Q: The target is an acetyltransferase from Pseudoalteromonas: MHVRPAKQKDLDTLSQICMASFDGALANTLPAAGRNTFKAIAAPAAIAARLAEDNQILVAEIAGQPVGMLELKAGRHIAMLFVTPAQQHQGVGKALINAAFELATEQSVTVSASLPSVGAYQKYGFELAGEVAESGGLIYQPMEASLP

The starting design is a 93-residue minibinder: MIEEVEEAVLRVLRKIRTSDDDDEVDEAAEELKRKALRLYEENSRSFRDLFYRIAARLYDMMMDESNPRILRRMEKYFAMILAILEEEEERNQ

A model of the two together, with the target as the first chain:
């Protein structure tokens, strides 16, 4: 397994990974509007715009195939973390998180975790950092990890 | 033109934060919708790419917004952007 920076050629594949993971794990737990919101966030053009900003997007590969992605905003906030359903529970998420911690520029990293993912983030060292909130039909739990 | 739509987006965002009158925000949003239709008719790929970028940026702004009056305006505007994108998708199917 190999973690690398995203490139322009990855955009369609990253969007597909995000949508497949969202539809498989999250869509049935959210209002119908939530999928439309997520589709906009994960659209290739939206990812491209964020890649051109102060965002670092990581790709996890297995045998040369992208299987996961993570977006670290401004060196301090995980905006996205998704792994294809077929590769979940294989350490891909942990590898992406560890790479993000190495890139972080502040003493802590935050995330707006989907509710089903809170337990996984707790295993990665994140703690609850506020109340559950909703925006655009997406429900999230703010969390934070202190870095050594 | 893409530039005209981008200027209209910035005008809506400015009104959302600064206007005392919800009708001014709604009026700016309607102007954006008219320009969005023209862009779609001229180049649907440019329209789609632009509005996905706008939606994603607006969502990010909503996540950081603590003022409930401004957030309510952003949510209304965001819903409008999603409706525009959904309508475009239906026309292309």
């Amino acid at each position: 397994m190999h973690v690398r920076p995203a490139k322009q050629k990855d955009l369609d594949t990253l969007s597909q990974i995000c949508m497949a993971s969202f539809d498989g794990a999250l869509a049935n737990t959210l209002p119908a509007a939530g999928r439309n919101t997520f589709k906009a966030i994960a659209a290739p053009a939206a990812i491209a715009a964020r890649l051109a900003e102060d965002n670092q997007i990581l790709v996890a590969e297995i045998a040369g195939q992208p299987v996961g992605m993570l977006e670290l905003k401004a060196g301090r906030h995980i905006a996205m973390l998704f792994v294809t359903p077929a590769q979940q529970h294989q350490g891909v998420g942990k590898a992406l998180i560890n790479a993000a911690f190495e890139l972080a520029t502040e003493q802590s990293v935050t995330v707006s975790a989907s509710l089903p993912s809170v337990g996984a983030y707790q295993k990665y060292g994140f703690e609850l950092a506020g109340e559950v909130a909703e925006s655009g039909g997406l429900i999230y739990q703010p969390m934070e990890a202190s870095l050594p | 033109m893409i530039e005209e739509v981008e200027e209209a987006v910035l005008r809506v965002l400015r009104k959302i934060r600064t206007s005392d009158d919800d009708d001014e925000v709604d009026e700016a949003a309607e102007e954006l919708k008219r320009k969005a239709l023209r862009l779609y008719e001229e180049n649907s790929r440019s329209f789609r790419d632009l509005f996905y970028r706008i939606a994603a940026r607006l969502y990010d702004m909503m996540m950081d917004e603590s003022n409930p009056r401004i957030l309510r305006r952003m949510e209304k505007y965001f819903a409008m952007i999603l409706a525009i994108l959904e309508e475009e998708e239906e026309r292309n199917q």

How does it sit on the target?

A: Its third and fourth helices form the interface. In the third, Y59 lies against target T37, I41, S135 and L138, while D49, Y52 and R53 cover a helical, alanine-rich patch. In the fourth, F78 and L82 rest on target T37. Salt bridges join binder D60 and D64 to target K73, and binder E89 to target K39. All structures and binding effects here are predictions and may be mistaken.

Q: The first variant is R53L/Y59N. R53 rests on target A45 and A49, and Y59 adds a hydrogen bond with the target's S135 backbone to its packing. Is predicted affinity intact?

A: No, it drops sharply, and no reliable pose emerges. Losing the large ring is a plausible cause, but the edits cannot be separated.

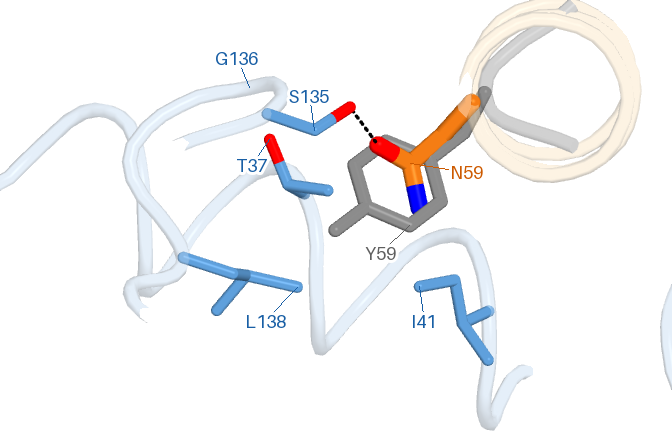
Y59N near target T37, I41, S135 and L138, with the old side chain gray, the new one orange and target residues blue. Dashes in these pictures mark polar contacts in a single prediction; a bond that most other predictions lack is treated as absent in the text.

Q: Binder A55 grazes target A40, and E86 grazes target N36. Does A55I/E86Q bring stronger predicted binding?

A: No, it roughly matches the starting design. I55 packs against target A40, Q86 hydrogen-bonds to target N36, and binder A56 settles against target I41. The added contacts bring no evident gain.

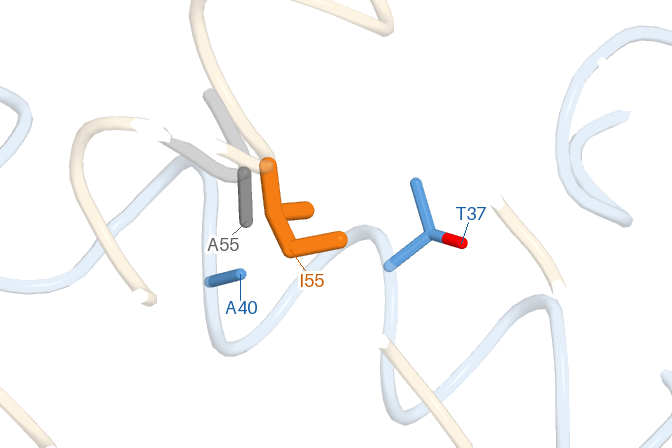
A55I beside target T37 and A40.

Q: R57, in the third helix, has no lasting contact with the target. Would the predictions prefer R57K?

A: No, neither is clearly better. Lysine keeps the positive charge and only brushes target E53, so probably little changes.

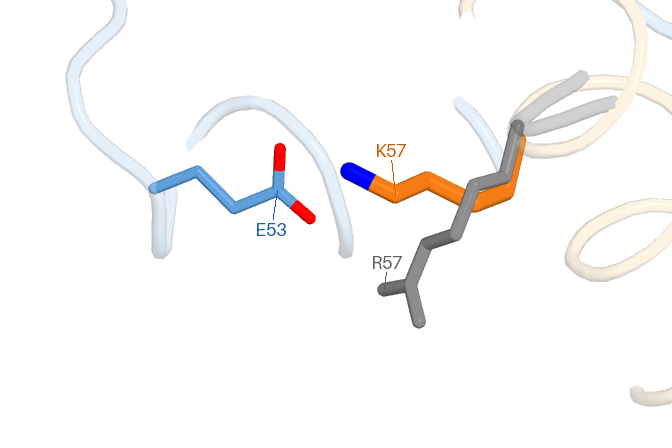
R57K beside target E53.

Q: L82 sits against target N36 and T37. Characterise the predicted effect of L82Y on binding.

A: Strongly unfavourable, with no dependable placement of the binder. Tyrosine may be too bulky where these helices meet.

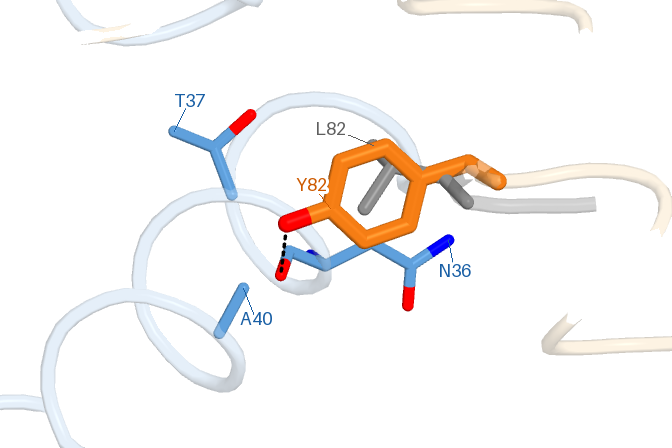
L82Y beside target N36, T37 and A40.

Q: R57F/D64Y replaces the unengaged arginine and an aspartate paired with target K73. Could it give a tighter modelled hold?

A: No, a looser one, and the pose is uncertain. Two charges give way to rings, sacrificing a salt bridge, though either edit could be responsible.

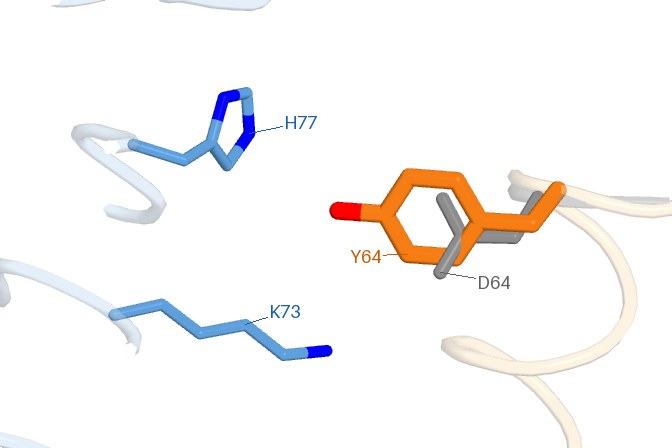
D64Y beside target K73 and H77.

Q: R57N/M62S changes that arginine again, along with a methionine that skims target S135 and G136. Does predicted affinity survive?

A: No, it falls steeply, without a convincing pose. Such faint original contacts do not explain this. M62 might support the binder's own fold, and asparagine suits helices less well than arginine.

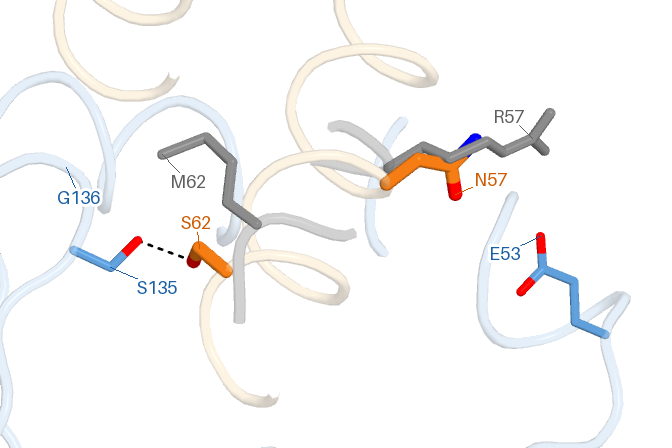
M62S and R57N near target E53, S135 and G136.

Q: Y59F removes the hydroxyl from the ring lying among target T37, I41, S135 and L138. Is stronger binding expected?

A: No, about the same. Phenylalanine keeps that packing without the hydrogen bond to the target's S135 backbone, suggesting that the ring matters more than the hydroxyl.

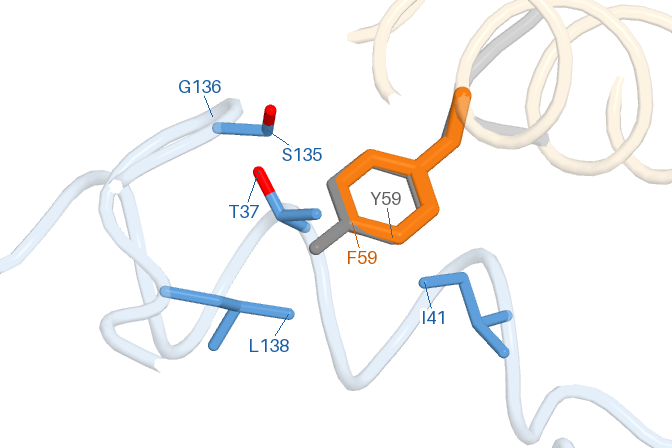
Y59F among target T37, I41, S135 and L138.

Q: A56, in the third helix, lightly touches target A40, I41, A46 and R50. Would A56P be preferred for engaging the target?

A: No, the starting design is predicted to bind far better, and the variant finds no trustworthy pose. Proline lacks the backbone NH that helical hydrogen bonding needs, so it probably distorts the main binding helix.

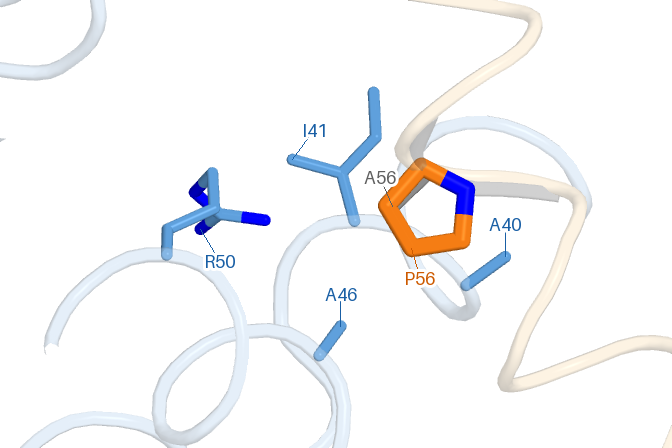
A56P facing target A40, I41, A46 and R50.

Q: Binder Y40, in the second helix, makes no persistent target contact, while Y52 leans on target A40 and A43. What is the predicted effect of Y40A/Y52N?

A: Favourable: binding improves, and this variant becomes the parent sequence. Binder A40 stays clear of the target, and N52 retains the contact with target A43. Shedding bulk might help the binder settle, but the contacts offer no clear explanation, and neither edit can take the credit alone.

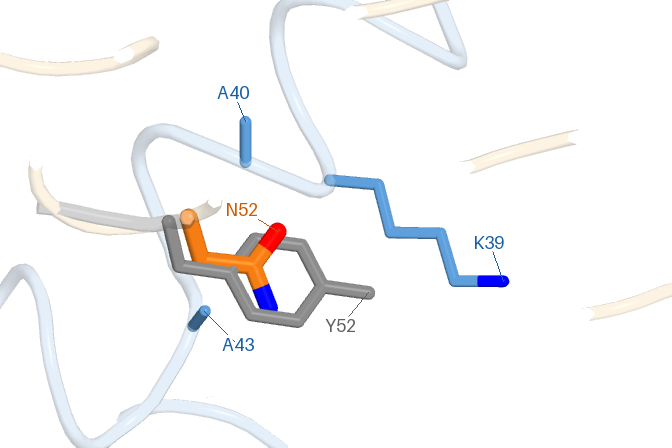
Y52N beside target K39, A40 and A43.

Q: In this parent sequence, L82 rests on target N36. Could L82T tighten the modelled hold?

A: No, it is much looser, with no credible pose. Threonine is shorter, more polar and less suited to helices. Given the tyrosine result, this spot seems to need leucine's intermediate size and nonpolar surface.

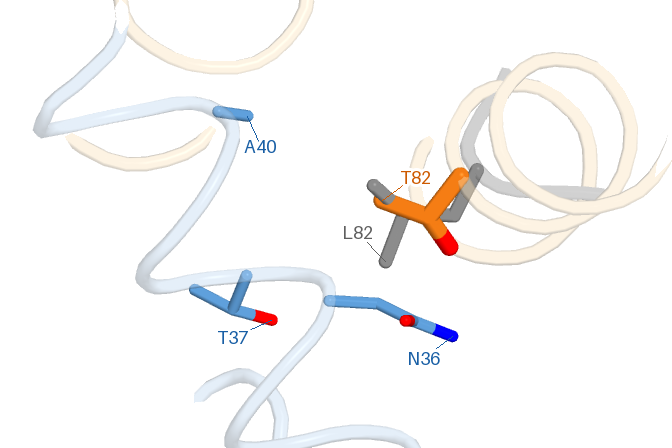
L82T beside target N36, T37 and A40.

Q: A56 still skims target A40, I41, A46 and R50, and R57 now brushes target E53. Does A56I/R57E leave predicted affinity intact?

A: No, it drops greatly, and the binder cannot be placed reliably. Isoleucine may crowd a narrow space, glutamate may repel target E53, or both.

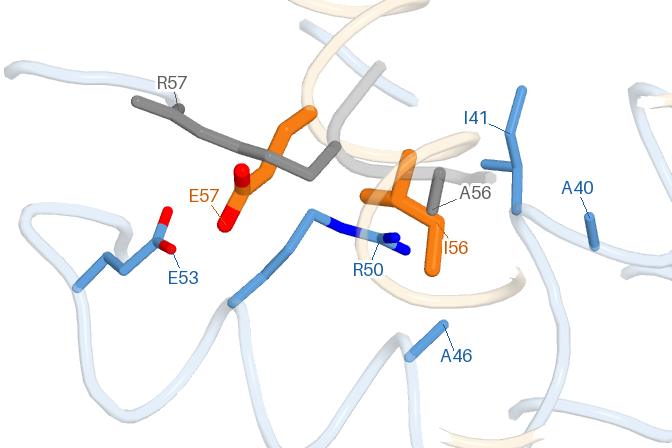
A56I and R57E facing target A40, I41, A46, R50 and E53.

Q: M63 lies against Y140, on a target strand. Does M63Q bring stronger predicted binding?

A: Yes, and the edit joins the parent sequence. Q63 hydrogen-bonds to target S135. Glutamine offers similar reach with a polar tip, which probably suits these hydroxyl-bearing target residues better.

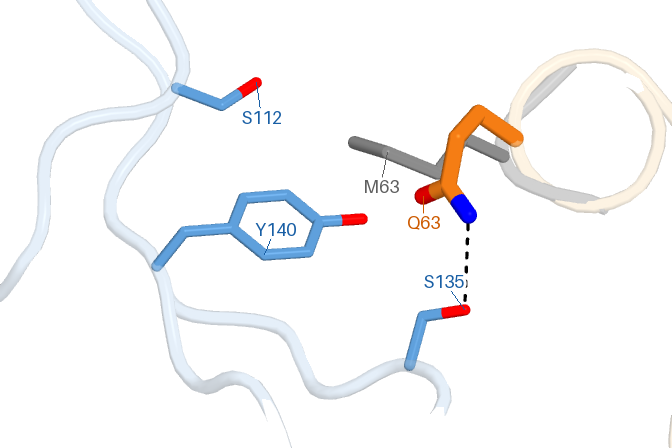
M63Q beside target S112, S135 and Y140.

Q: N52 contacts target A43, and F78 contacts target T37. Would the predictions favour N52D/F78M?

A: No, the parent sequence is expected to bind better. D52 keeps its contact, but M78 loses steady touch with the target. Binder A56, Q63 and D64 gain contacts with target I41, Y140 and K73 respectively, without compensating. The missing ring may be the cost, though the new charge could also matter.

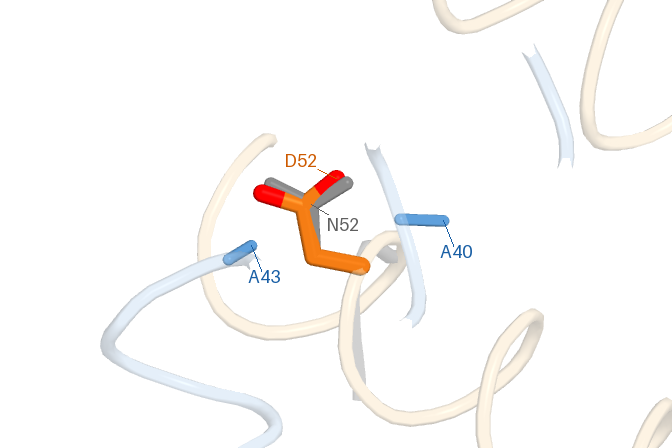
N52D beside target A40 and A43.

Q: Y59 still nestles among target T37, I41, S135 and L138. Characterise the predicted effect of Y59D.

A: Very unfavourable, leaving no reliable pose. A short, charged side chain probably cannot cover this partly hydrophobic site and is costly to bury beside isoleucine and leucine.

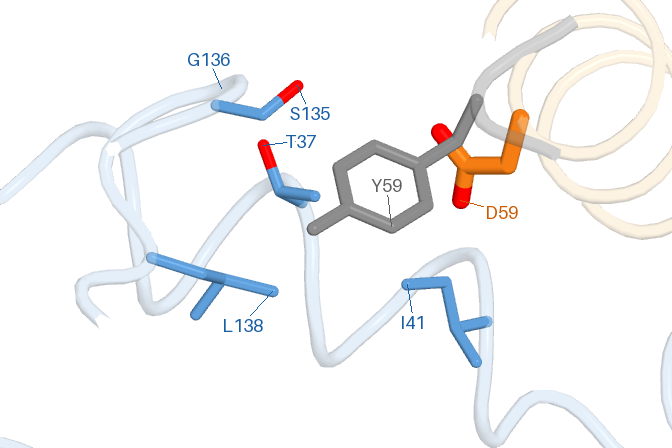
Y59D laid onto the earlier design's pose, near target T37, I41, S135 and L138.

Q: R53 lies across target A45 and A49. Could R53N give a tighter hold in the predictions?

A: No, a far looser one. N53 only grazes target A46 and A49. Arginine's hydrocarbon stem probably supplies packing against the alanines that a short amide cannot.

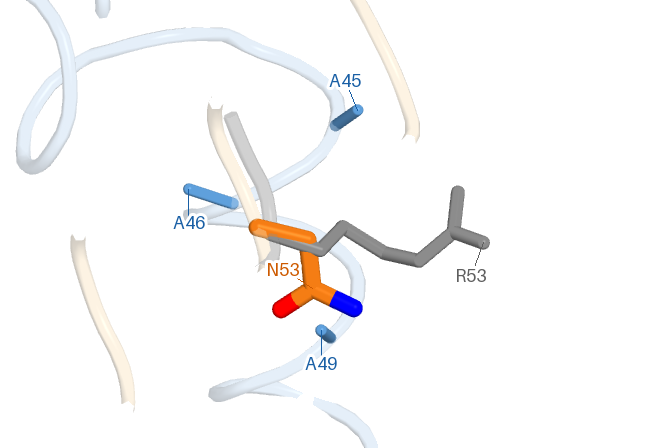
R53N beside target A45, A46 and A49.

Q: Y59Q/E86D changes the ring contacting target T37, I41, S135 and L138, plus the glutamate skimming target N36. Is modelled affinity intact?

A: No, it falls heavily, and the pose is unresolved. This fits the other variants lacking a ring at 59, although E86D may contribute.

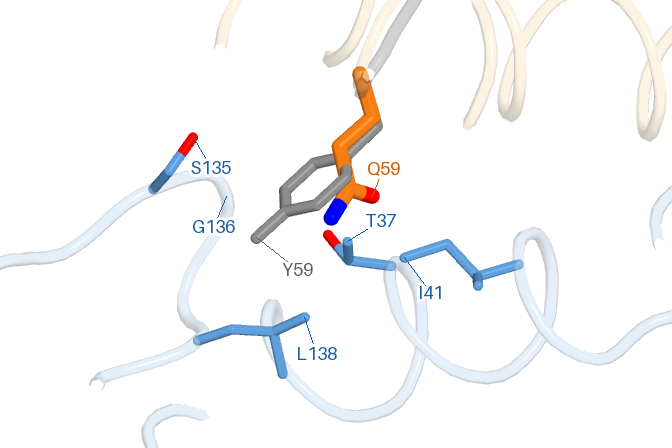
Y59Q laid onto the earlier design's pose, near target T37, I41, S135 and L138.

Q: R53V again replaces the arginine resting on target A45 and A49. Does stronger predicted binding result?

A: Yes, and it is carried into the parent sequence. V53 packs against the same alanines. Unlike asparagine, valine offers nonpolar surface, apparently what this patch needs, without arginine's charge or flexibility. That also makes Y59N the likelier culprit in R53L/Y59N.

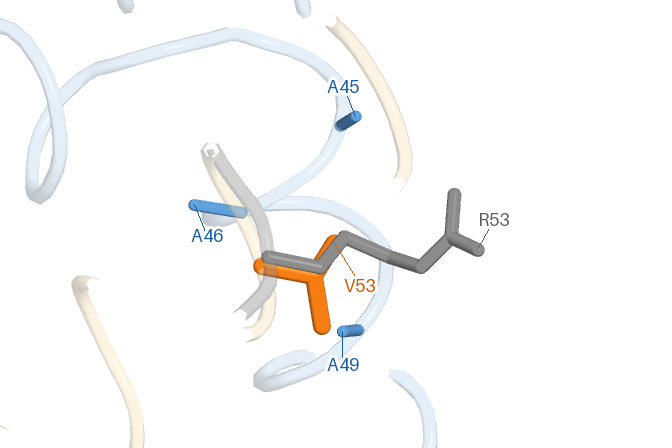
R53V beside target A45, A46 and A49.

Q: Y59H changes the ring set against target T37, I41, S135 and L138. Would it be preferred over the parent sequence?

A: No, neither is predicted to bind clearly better. H59 keeps the packing except with target L138 and hydrogen-bonds to target S135, including its backbone, while binder Q63 loses its own bond to that serine. The gains and losses may cancel.

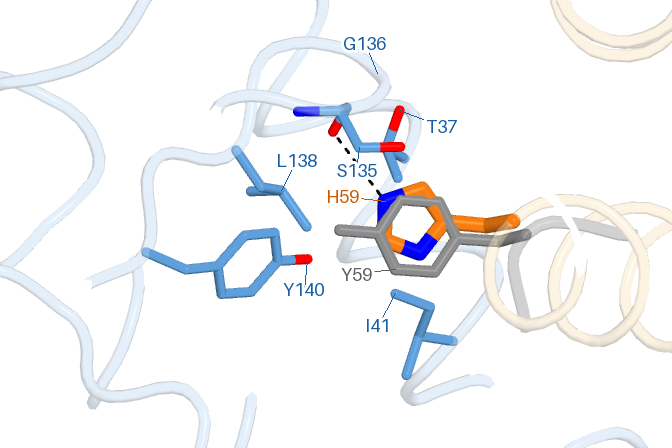
Y59H among target T37, I41, S135, L138 and Y140.

Q: Which design comes out best overall?

A: The one carrying Y40A/Y52N/R53V/M63Q, with a confidently modelled interface and far better predicted binding than the start: MIEEVEEAVLRVLRKIRTSDDDDEVDEAAEELKRKALRLAEENSRSFRDLFNVIAARLYDMMQDESNPRILRRMEKYFAMILAILEEEEERNQ

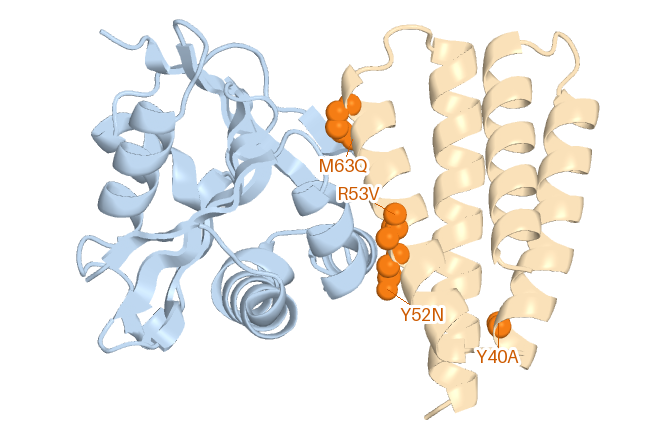
The final complex, with the target pale blue, the binder pale orange and side chains that differ from the start as orange spheres.

Q: What does this target want from a binder?

A: The predictions favour an aromatic ring at binder position 59, against target T37, I41 and S135, with tyrosine, phenylalanine and histidine performing similarly. They favour compact, nonpolar valine at 53, over target A45 and A49, and glutamine at 63, which in the final design hydrogen-bonds to target S135 and Y140. Leucine suits 82, against target N36 and T37, and F78 alongside it seems worth keeping.

Around these, binder D49 and N52 rest on target A45 and A43, and binder R57, D60 and E89 form salt bridges with target E53, K73 and K39 respectively, though their individual worth is unsettled.

The predictions argue against non-aromatic polar residues at 59, asparagine at 53, tyrosine or threonine at 82, and proline at 56. On the weaker evidence of paired edits, they also favour keeping 56 small and 57 positively charged.